# Fitting a nanobody to an antibiotic biosynthesis monooxygenase

A glutamate stands out on this antibiotic biosynthesis monooxygenase from Actinomycetota: it puts a negative charge beside a helical patch rich in alanine and leucine. Our binder, a nanobody, has to accommodate both kinds of surface.

The target sequence, which may be one domain of the protein: MTTADSPLAVALVVRLVAKPDKADEVSNFLTDALRLANQEQGTVVWFALRTDMTTFWIVDAFPSNAERQAHLEGAIASSLLANADLLFDEPLEILQADVVAAKVPR

The starting nanobody: EVQLVESGGRLVRTGGSLRLSCAASGSISSIKVMGWFRQAPGKEREVVALISLPSGNTWHADFVKGRFTISRDNAKNTVYLQMNSLKPEDTAVYYCAAIDLERGKSYWGQGTQVTVSS

This is the structural model for those sequences.
Amino acid sequence: MTTADSPLAVALVVRLVAKPDKADEVSNFLTDALRLANQEQGTVVWFALRTDMTTFWIVDAFPSNAERQAHLEGAIASSLLANADLLFDEPLEILQADVVAAKVPR
Amino acid sequence: EVQLVESGGRLVRTGGSLRLSCAASGSISSIKVMGWFRQAPGKEREVVALISLPSGNTWHADFVKGRFTISRDNAKNTVYLQMNSLKPEDTAVYYCAAIDLERGKSYWGQGTQVTVSS
């Protein structure tokens, strides 16, 4: 790096609220999605998180708007939207963010 | 409203080829992604291939690696799925989908049956 400057400029914070009877299915979907995330060269950081029984988050970060847009047009995001009525109680909340500061493994 | 019409599904033998088509019409200006999903009996619907309409970039699932190719005809708002080297496990209903990222909605065709016999 890459420069001492972070290669991460932009991020997404996605909130997912699963239907109670679909919570484990959402967990499995996100676990399986790691393989897809690893195929996305521009998706430098990707976390799938569970904060309670039905609430999940995806937090990820990218070098620029172009890579973030490519992720939004990719298989993970498209599959989540395609299955939203089946899996979620609420519309997906997708927040686009600037990275103010980041510490990632070397 | 977005309308999607698929065509091209039929019975073919193992090793055969098919081309699926999906014509999009209606309020399509906000659609950024189109693609193909499939659902086999007793299985969950799975993504097969996607194309970004702004960039033309494509993505294909590993299980169709080198066998299926998504493409589009920009002039006609049509996407295609070229399916080669078909296997019995490709038997499924194939759905065209349009993804409106801005509205958080997806639109679906009625599906076209592909059946691959030995």
């Amino acid at each position: 790096m890459t420069t001492a400057d972070s290669p991460l400029a932009v991020a997404l914070v996605v909130r997912l609220v699963a239907k109670p009877d679909k919570a484990d299915e959402v967990s499995n979907f996100l676990t399986d999605a790691l393989r897809l995330a690893n195929q996305e060269q521009g998706t430098v950081v990707w976390f799938a998180l569970r904060t309670d029984m039905t609430t999940f988050w995806i937090v990820d970060a990218f070098p620029s708007n172009a890579e973030r847009q490519a992720h939004l047009e990719g298989a993970i995001a498209s599959s989540l939207l395609a299955n939203a009525d089946l899996l979620f109680d609420e519309p997906l909340e997708i927040l686009q963010a600037d990275v103010v500061a980041a510490k990632v493994p070397r | 409203e977005v309308q999607l019409v698929e065509s091209g599904g039929r019975l073919v033998r193992t090793g055969g080829s098919l081309r699926l088509s999906c014509a999009a019409s209606g309020s399509i200006s906000s659609i950024k992604v189109m693609g193909w999903f499939r659902q086999a009996p007793g299985k969950e619907r799975e993504v097969v291939a996607l194309i970004s309409l702004p960039s033309g970039n494509t993505w294909h699932a590993d299980f169709v690696k080198g066998r299926f190719t998504i493409s589009r005809d920009n002039a006609k708002n049509t996407v295609y799925l070229q399916m080669n080297s078909l296997k019995p496990e490709d038997t499924a209903v194939y759905y065209c989908a349009a993804i409106d990222l801005e509205r958080g909605k997806s639109y679906w065709g009625q599906g076209t049956q592909v059946t691959v016999s030995s």

All structures here, and all verdicts on whether a swap helps, hurts or leaves binding alone, are computed rather than measured. Residues are numbered sequentially along each chain, without an antibody numbering scheme.

That glutamate is the target's Glu73, initially met by the binder's Val33 and Ser52 from the binding loops CDR1 and CDR2. In CDR3, Ile99 and Leu101 rest against the target's Leu81 and Leu72, respectively. From the framework, Phe37, Arg45 and Trp108 gather around the target's Ala82, while Asp62 forms a salt bridge with the target's Arg35. Each variant is built from the running best, beginning with this design.

## S52R/S106Y

Q: What happens with arginine in CDR2 and tyrosine in CDR3?

A: S52R/S106Y is predicted to be deleterious and is dropped. Arg52 trades serine's hydrogen bond to the target's Glu73 for a salt bridge and reaches Ala70. Tyr106 hydrogen-bonds to the target's Ser78 and covers Leu81 and Ala82, which serine only grazed. However, the binder's Ile99 loses its contact with Leu81, so the new interactions may come at the expense of existing fit.

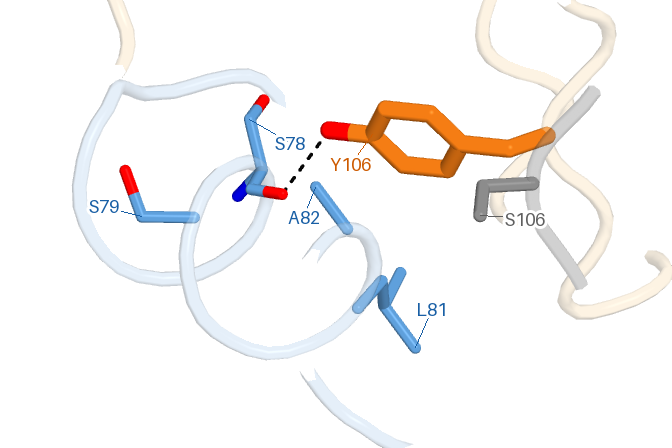
S106Y, with the old side chain in gray, the new one in orange, and the target's Ser78, Ser79, Leu81 and Ala82 in blue. Each close-up shows one of several predicted models, with close polar atoms joined by dashes; only those that persist from model to model count as bonds in the text.

## L50D/S52T

Q: How do aspartate and threonine fare in CDR2?

A: L50D/S52T brings a large predicted loss, and the binder cannot be placed reliably. In the running best, Leu50 lies against the target's Ala75 and Ser78, and Ser52 hydrogen-bonds to Glu73. Aspartate would put a charge where a hydrophobic contact was, a plausible cost, though threonine may contribute too.

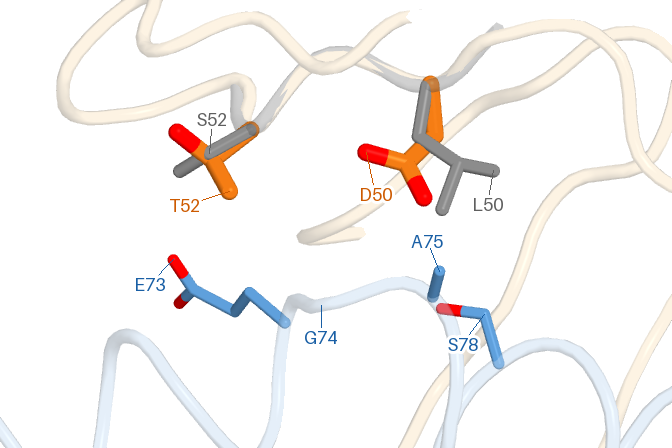
L50D/S52T overlaid on the earlier design's pose, with the target's Glu73, Gly74, Ala75 and Ser78.

## L101Y/S106K

Q: What about tyrosine and lysine in CDR3?

A: L101Y/S106K is far less likely to bind, by the model. It replaces the leucine touching the target's Leu72 and puts a long, charged side chain near Leu81 and Ala82. Either could disturb this nonpolar surface, but there is no dependable structure to show how.

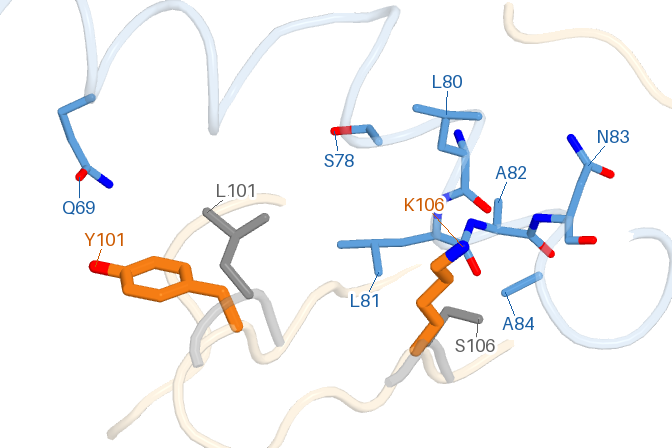
L101Y/S106K overlaid on the earlier design's pose, with target residues including Gln69, Ser78, Leu81 and Ala82.

## S52E/S106D

Q: What if the binder's serines at 52 and 106 become acidic?

A: S52E/S106D is predicted to be strongly deleterious, with no trustworthy binding arrangement. Glu52 would face the target's Glu73, probably turning a hydrogen bond into repulsion. Asp106 would find nothing to balance its charge on the target's Leu81 and Ala82.

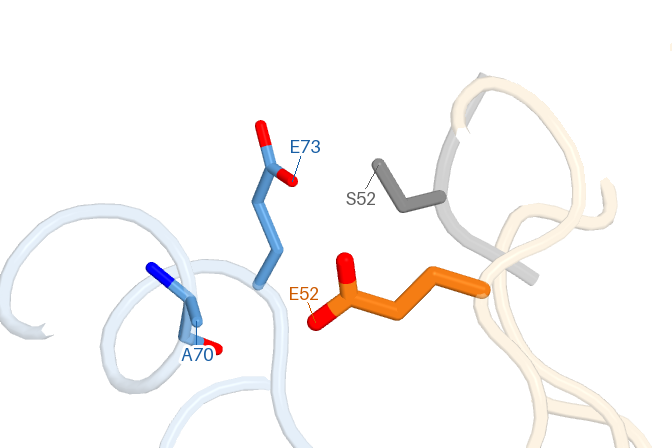
S52E beside the target's Ala70 and Glu73.

## L50F/I99Y

Q: How do aromatic rings do at binder positions 50 and 99?

A: L50F/I99Y gives a large predicted loss, so the starting design remains the running best. There, Leu50 fits against the target's Ala75 and Ser78, and Ile99 against Leu81. A rigid ring or tyrosine's hydroxyl may fit poorly, but the variant's placement is too uncertain to tell.

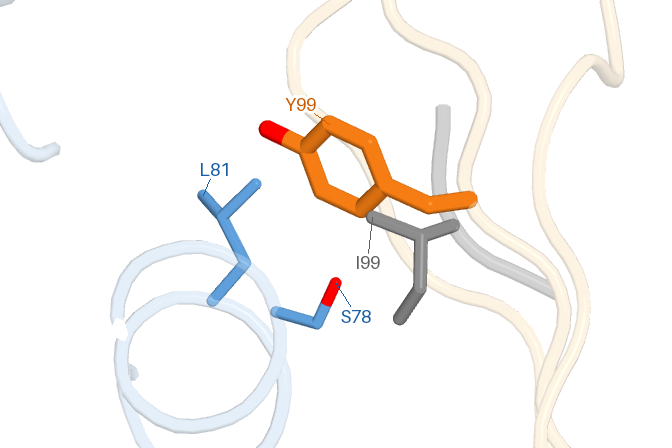
I99Y overlaid on the earlier design's pose, with the target's Ser78 and Leu81.

## N57R/S106A

Q: What follows from arginine in CDR2 and alanine in CDR3?

A: N57R/S106A is a predicted gain and becomes the running best. Where Asn57 had no lasting contact, Arg57 hydrogen-bonds to the backbone of the target's Ala70. Ala106 settles against the target's Ala82, and the binder's Ile99 now also reaches Ser78. A methyl group plausibly suits this nonpolar spot, though the credit cannot be divided between the swaps.

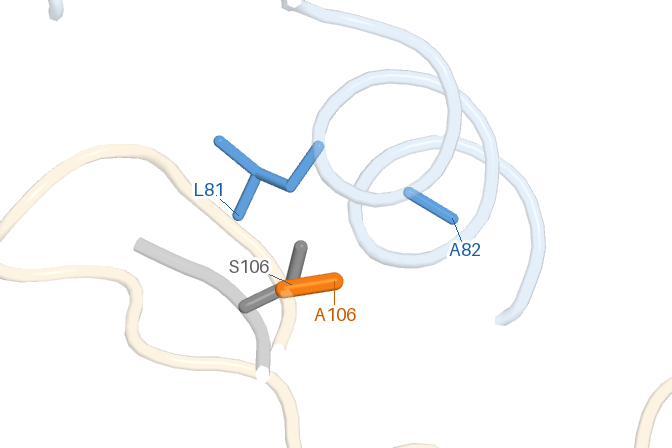
S106A beside the target's Leu81 and Ala82.

## I99L/A106S

Q: What if CDR3 takes leucine at 99 and returns to serine at 106?

A: By the model, I99L/A106S is less likely to bind, and it is set aside. Leu99 keeps isoleucine's contacts with the target's Ser78 and Leu81. Ser106 gives up the target's Ala82, and the binder's Ser52 sits less snugly against Glu73. This fits a preference for alanine at 106, although leucine's shape may also matter.

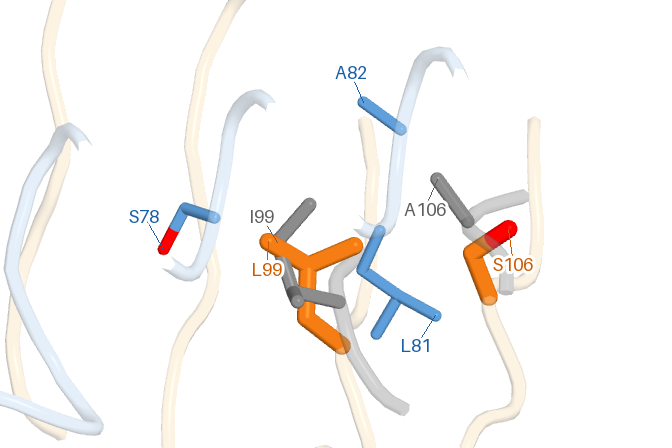
I99L/A106S with the target's Ser78, Leu81 and Ala82.

## V33T/I99F

Q: How does threonine in CDR1 combine with phenylalanine in CDR3?

A: V33T/I99F is predicted to be roughly neutral and is not kept. Thr33 exchanges valine's packing against the target's Glu73 for a hydrogen bond to its backbone. Phe99 spans the target's Ser78, Leu81 and now Ala82, while the binder's Ala106 loses that last contact. These trades may simply cancel.

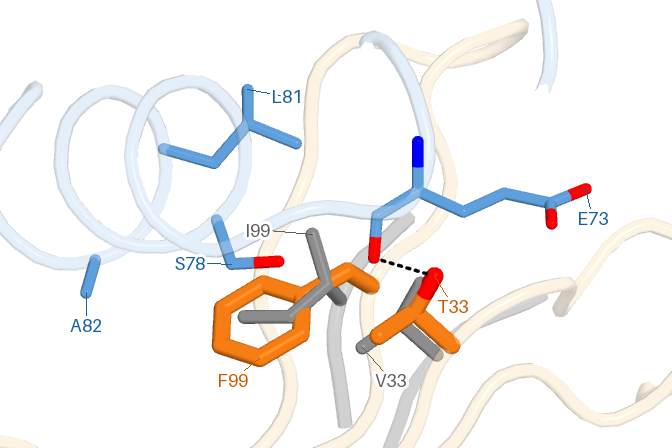
V33T/I99F with the target's Glu73, Ser78, Leu81 and Ala82.

## W59L/I99S

Q: What do smaller side chains do at binder positions 59 and 99?

A: A large predicted loss follows W59L/I99S, and no reliable complex emerges. In the running best, CDR2's Trp59 bridges the target's Leu36 and Ala75, while Ile99 covers Ser78 and Leu81. Shrinking both probably removes too much hydrophobic surface.

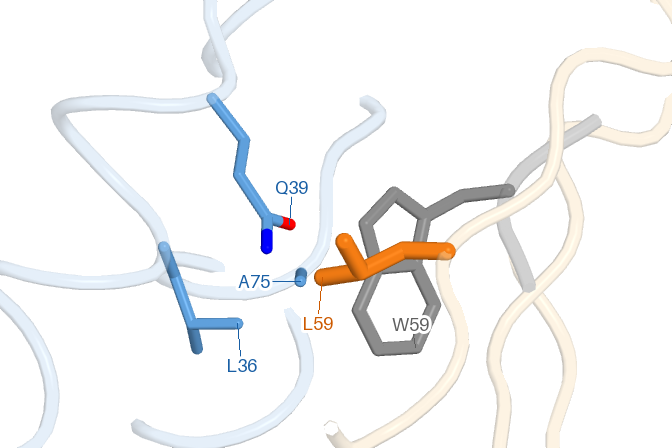
W59L near the target's Leu36, Gln39 and Ala75.

## L50S/I99T

Q: How do hydroxyl-bearing residues fare at binder positions 50 and 99?

A: The model finds L50S/I99T far less likely to bind and cannot settle its position. Leu50 and Ile99 together cover the target's helix at Ala75, Ser78 and Leu81. Serine and threonine are smaller and more polar, so they would presumably shield that stretch from water less well.

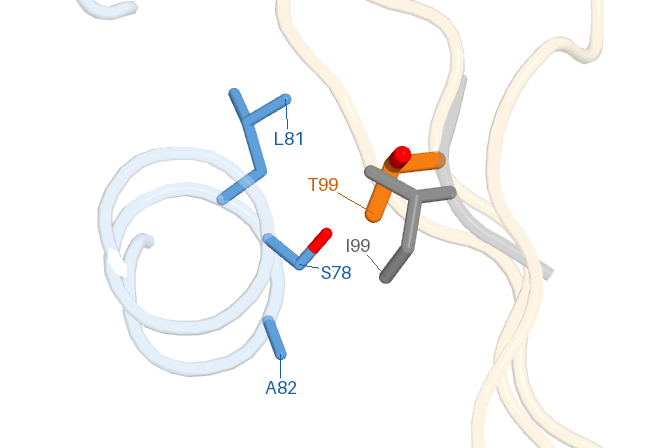
I99T beside the target's Ser78, Leu81 and Ala82.

## I99F/G104L

Q: What happens when CDR3 takes phenylalanine at 99 and leucine at 104?

A: I99F/G104L is predicted to be beneficial and joins N57R/S106A in the running best. Gly104 only skimmed the surface, whereas Leu104 nestles among the target's Leu81, Leu92 and Ile94. Phe99 again extends to the target's Ala82, whose backbone regains a hydrogen bond from the binder's Arg45. In exchange, the binder's Leu101 and Ala106 ease away from Leu81 and Ala82, respectively.

Since I99F was neutral alongside V33T, the new hydrophobic cluster around Leu104 is a tempting explanation, but neither swap is tested alone.

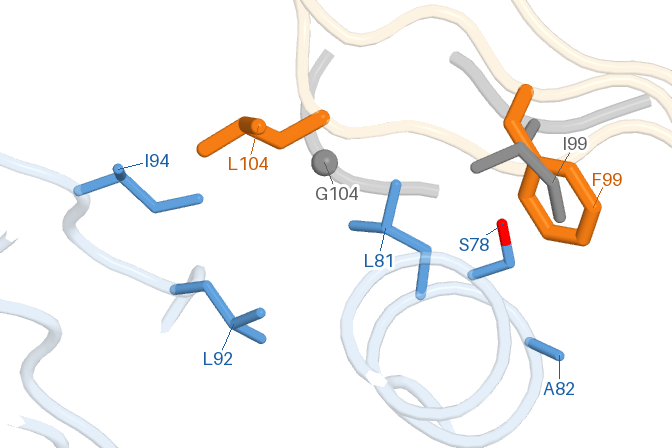
I99F/G104L with the target's Ser78, Leu81, Ala82, Leu92 and Ile94.

## V33D/K105Y

Q: What about aspartate in CDR1 with tyrosine in CDR3?

A: V33D/K105Y is predicted to be strongly deleterious, leaving the binder without a clear placement. Val33 rests against the target's Glu73, so aspartate there would probably be repelled. Lys105 only brushes the target's Leu81, and the effect of replacing it cannot be separated out.

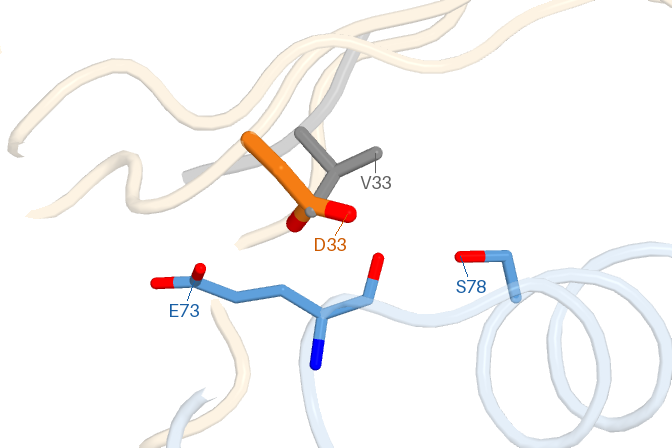
V33D near the target's Glu73 and Ser78.

## V33T/S52Y

Q: How does threonine in CDR1 pair with tyrosine in CDR2?

A: V33T/S52Y produces a large predicted loss. Tyr52 still touches the target's Glu73 but lacks serine's hydrogen bond, and Thr33 keeps little of valine's contact with it. The binder's Ala106 picks up the target's Leu81, evidently without compensating. Because V33T appeared earlier in a neutral variant, crowding by the tyrosine is a reasonable suspicion.

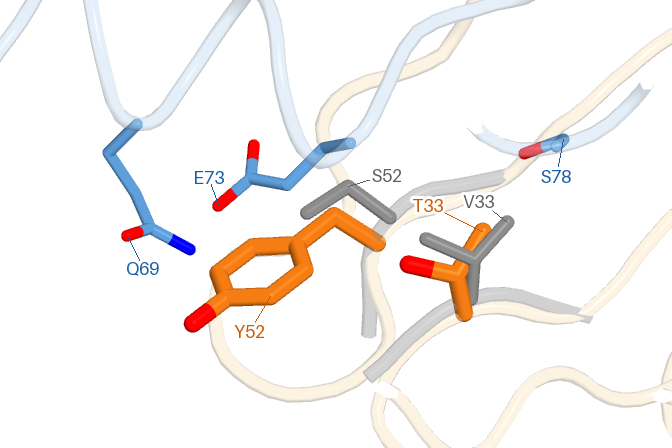
V33T/S52Y with the target's Gln69, Glu73 and Ser78.

## W59F/L104F

Q: What does phenylalanine do at binder positions 59 and 104?

A: W59F/L104F is less likely to bind, by the model. Phe59 retains tryptophan's contacts with the target's Leu36 and Ala75. Phe104 keeps the target's Ile94 but loses Leu81 and Leu92, and the binder's Arg45 drops its hydrogen bond to Ala82. A flat ring may fit this cluster less well than branched leucine.

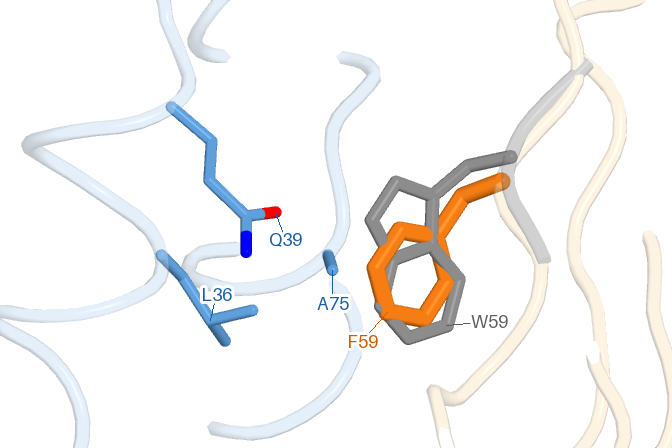
W59F near the target's Leu36, Gln39 and Ala75.

## F99S/L101M

Q: How do serine and methionine fare in CDR3?

A: The predicted loss for F99S/L101M is large. Met101 keeps the target's Leu72 and adds Leu81, but Ser99 hardly reaches the helix that phenylalanine covered. The binder's Leu104 also loses Leu81, and its Arg45 loses the bond to Ala82. Hydrophobic bulk at 99 may help seat the surrounding interface.

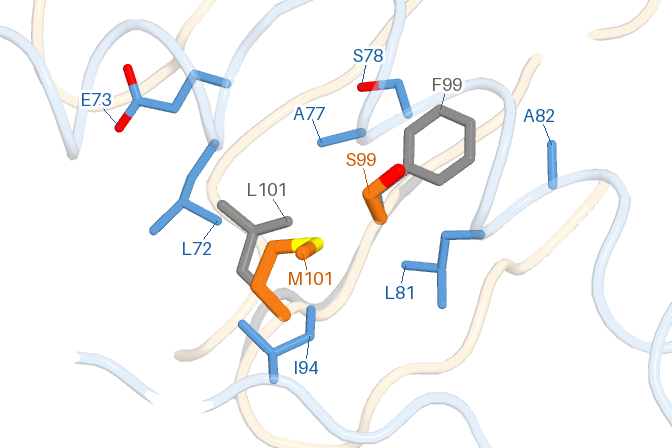
F99S/L101M with target residues including Leu72, Ser78, Leu81 and Ala82.

## L101N/L104Y

Q: What if the CDR3 leucines become asparagine and tyrosine?

A: L101N/L104Y is predicted to be deleterious. Asn101 replaces packing against the target's Leu72 with a hydrogen bond to its backbone. Tyr104, like phenylalanine before it, holds the target's Ile94 but loses Leu81 and Leu92. The new bond apparently does not repay the lost nonpolar contact.

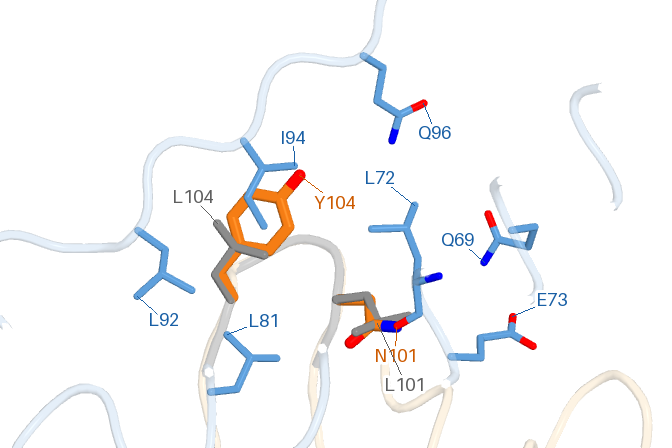
L101N/L104Y with target residues including Leu72, Leu81, Leu92 and Ile94.

## S52G/L101Y

Q: What comes of glycine in CDR2 and tyrosine in CDR3?

A: S52G/L101Y is a predicted loss. Tyr101 hydrogen-bonds to the target's Leu72 and Ser78 and leans on Ala77 and Leu81. Gly52 loses serine's bond to the target's Glu73, although the binder's Ser55 supplies another and its Leu50 reaches the target's Gly74. With so much gained, the contacts do not readily explain the result.

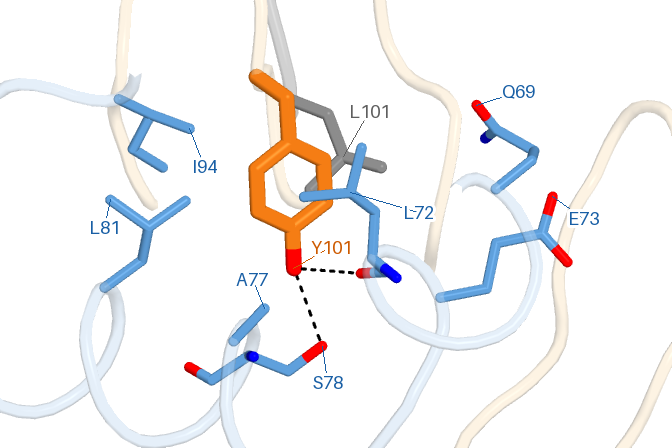
L101Y with target residues including Leu72, Ala77, Ser78 and Leu81.

## S55K/A106F

Q: How does lysine in CDR2 combine with phenylalanine in CDR3?

A: By the model, S55K/A106F is far less likely to bind, and its geometry is unresolved. In the running best, Ser55 lightly contacts the target's Glu73, and Ala106 grazes Leu81 and Ala82. Lysine might complement the glutamate, but a ring at 106 could crowd a surface already occupied by the binder's Phe99.

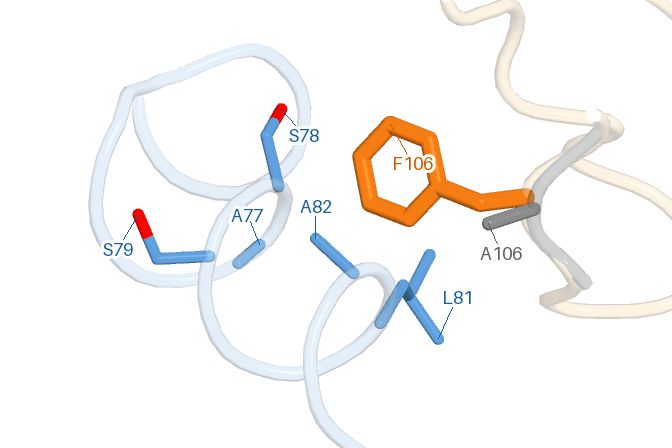
A106F overlaid on the earlier design's pose, with target residues including Ser78, Leu81 and Ala82.

## P54A/R57S

Q: What do alanine and serine do in CDR2?

A: P54A/R57S is predicted to be about neutral, so the running best stands. Pro54 and Arg57 only brush the target's Glu73 and Ala70, respectively, and their replacements make no lasting contact. The binder's Ser52 also loses some packing against Glu73. Arg57's earlier hydrogen bond has already faded in the running best, which may be why it seems dispensable.

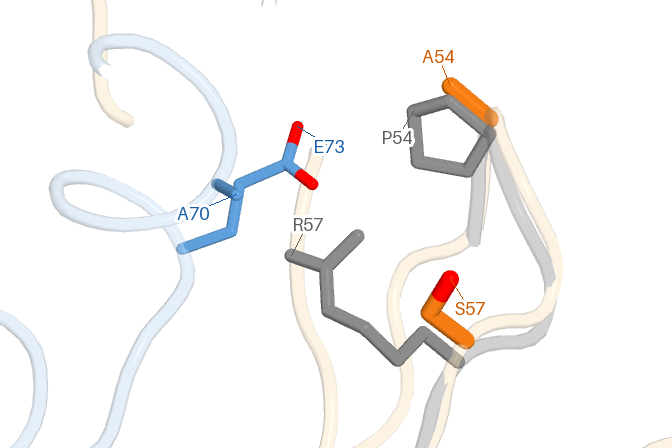
P54A/R57S near the target's Ala70 and Glu73.

## N57R/I99F/G104L/S106A together

The best design overall carries N57R/S106A and I99F/G104L. By the model, it is far more likely to bind than the start, and its interface is predicted with confidence.

Its sequence: EVQLVESGGRLVRTGGSLRLSCAASGSISSIKVMGWFRQAPGKEREVVALISLPSGRTWHADFVKGRFTISRDNAKNTVYLQMNSLKPEDTAVYYCAAFDLERLKAYWGQGTQVTVSS

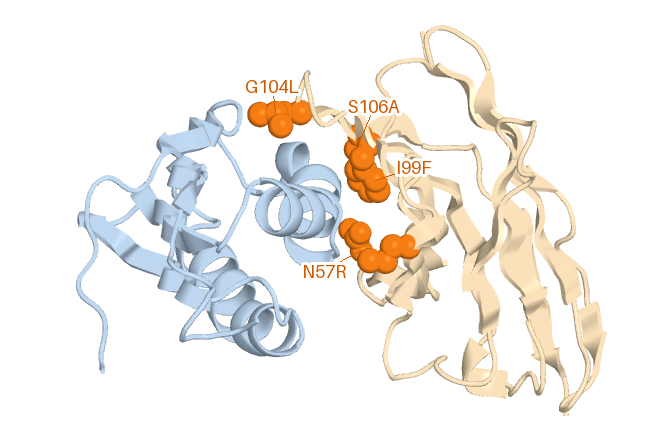
The whole final complex, with the target in pale blue, the binder in pale orange, and side chains that differ from the start as orange spheres.

## What this target wants

The predictions favor hydrophobic coverage of the target's helix from Ala75 to Ala82, extended to Leu92 and Ile94. Because the swaps come in pairs, preferences at single positions remain inferences.

In the binder's CDR3, they favor a large nonpolar residue such as phenylalanine at 99, leucine at 101 against the target's Leu72, leucine at 104 among its Leu81, Leu92 and Ile94, and a small alanine at 106. In CDR2, hydrophobic Leu50 and aromatic Trp59 cover the target's Ala75. The target's Glu73 is best met by compact, uncharged partners: Val33 for packing and Ser52 for a hydrogen bond. The framework's Phe37, Arg45, Asp62 and Trp108 also carry the modelled interface, though none is varied.

The predictions argue against acidic residues at binder positions 33, 50 and 52, small polar ones at 50 or 99, aromatic rings at 104, and bulk or charge at 106. They also caution against judging a design by its new hydrogen bonds or salt bridges, since several variants gain these and still come out less likely to bind, by the model.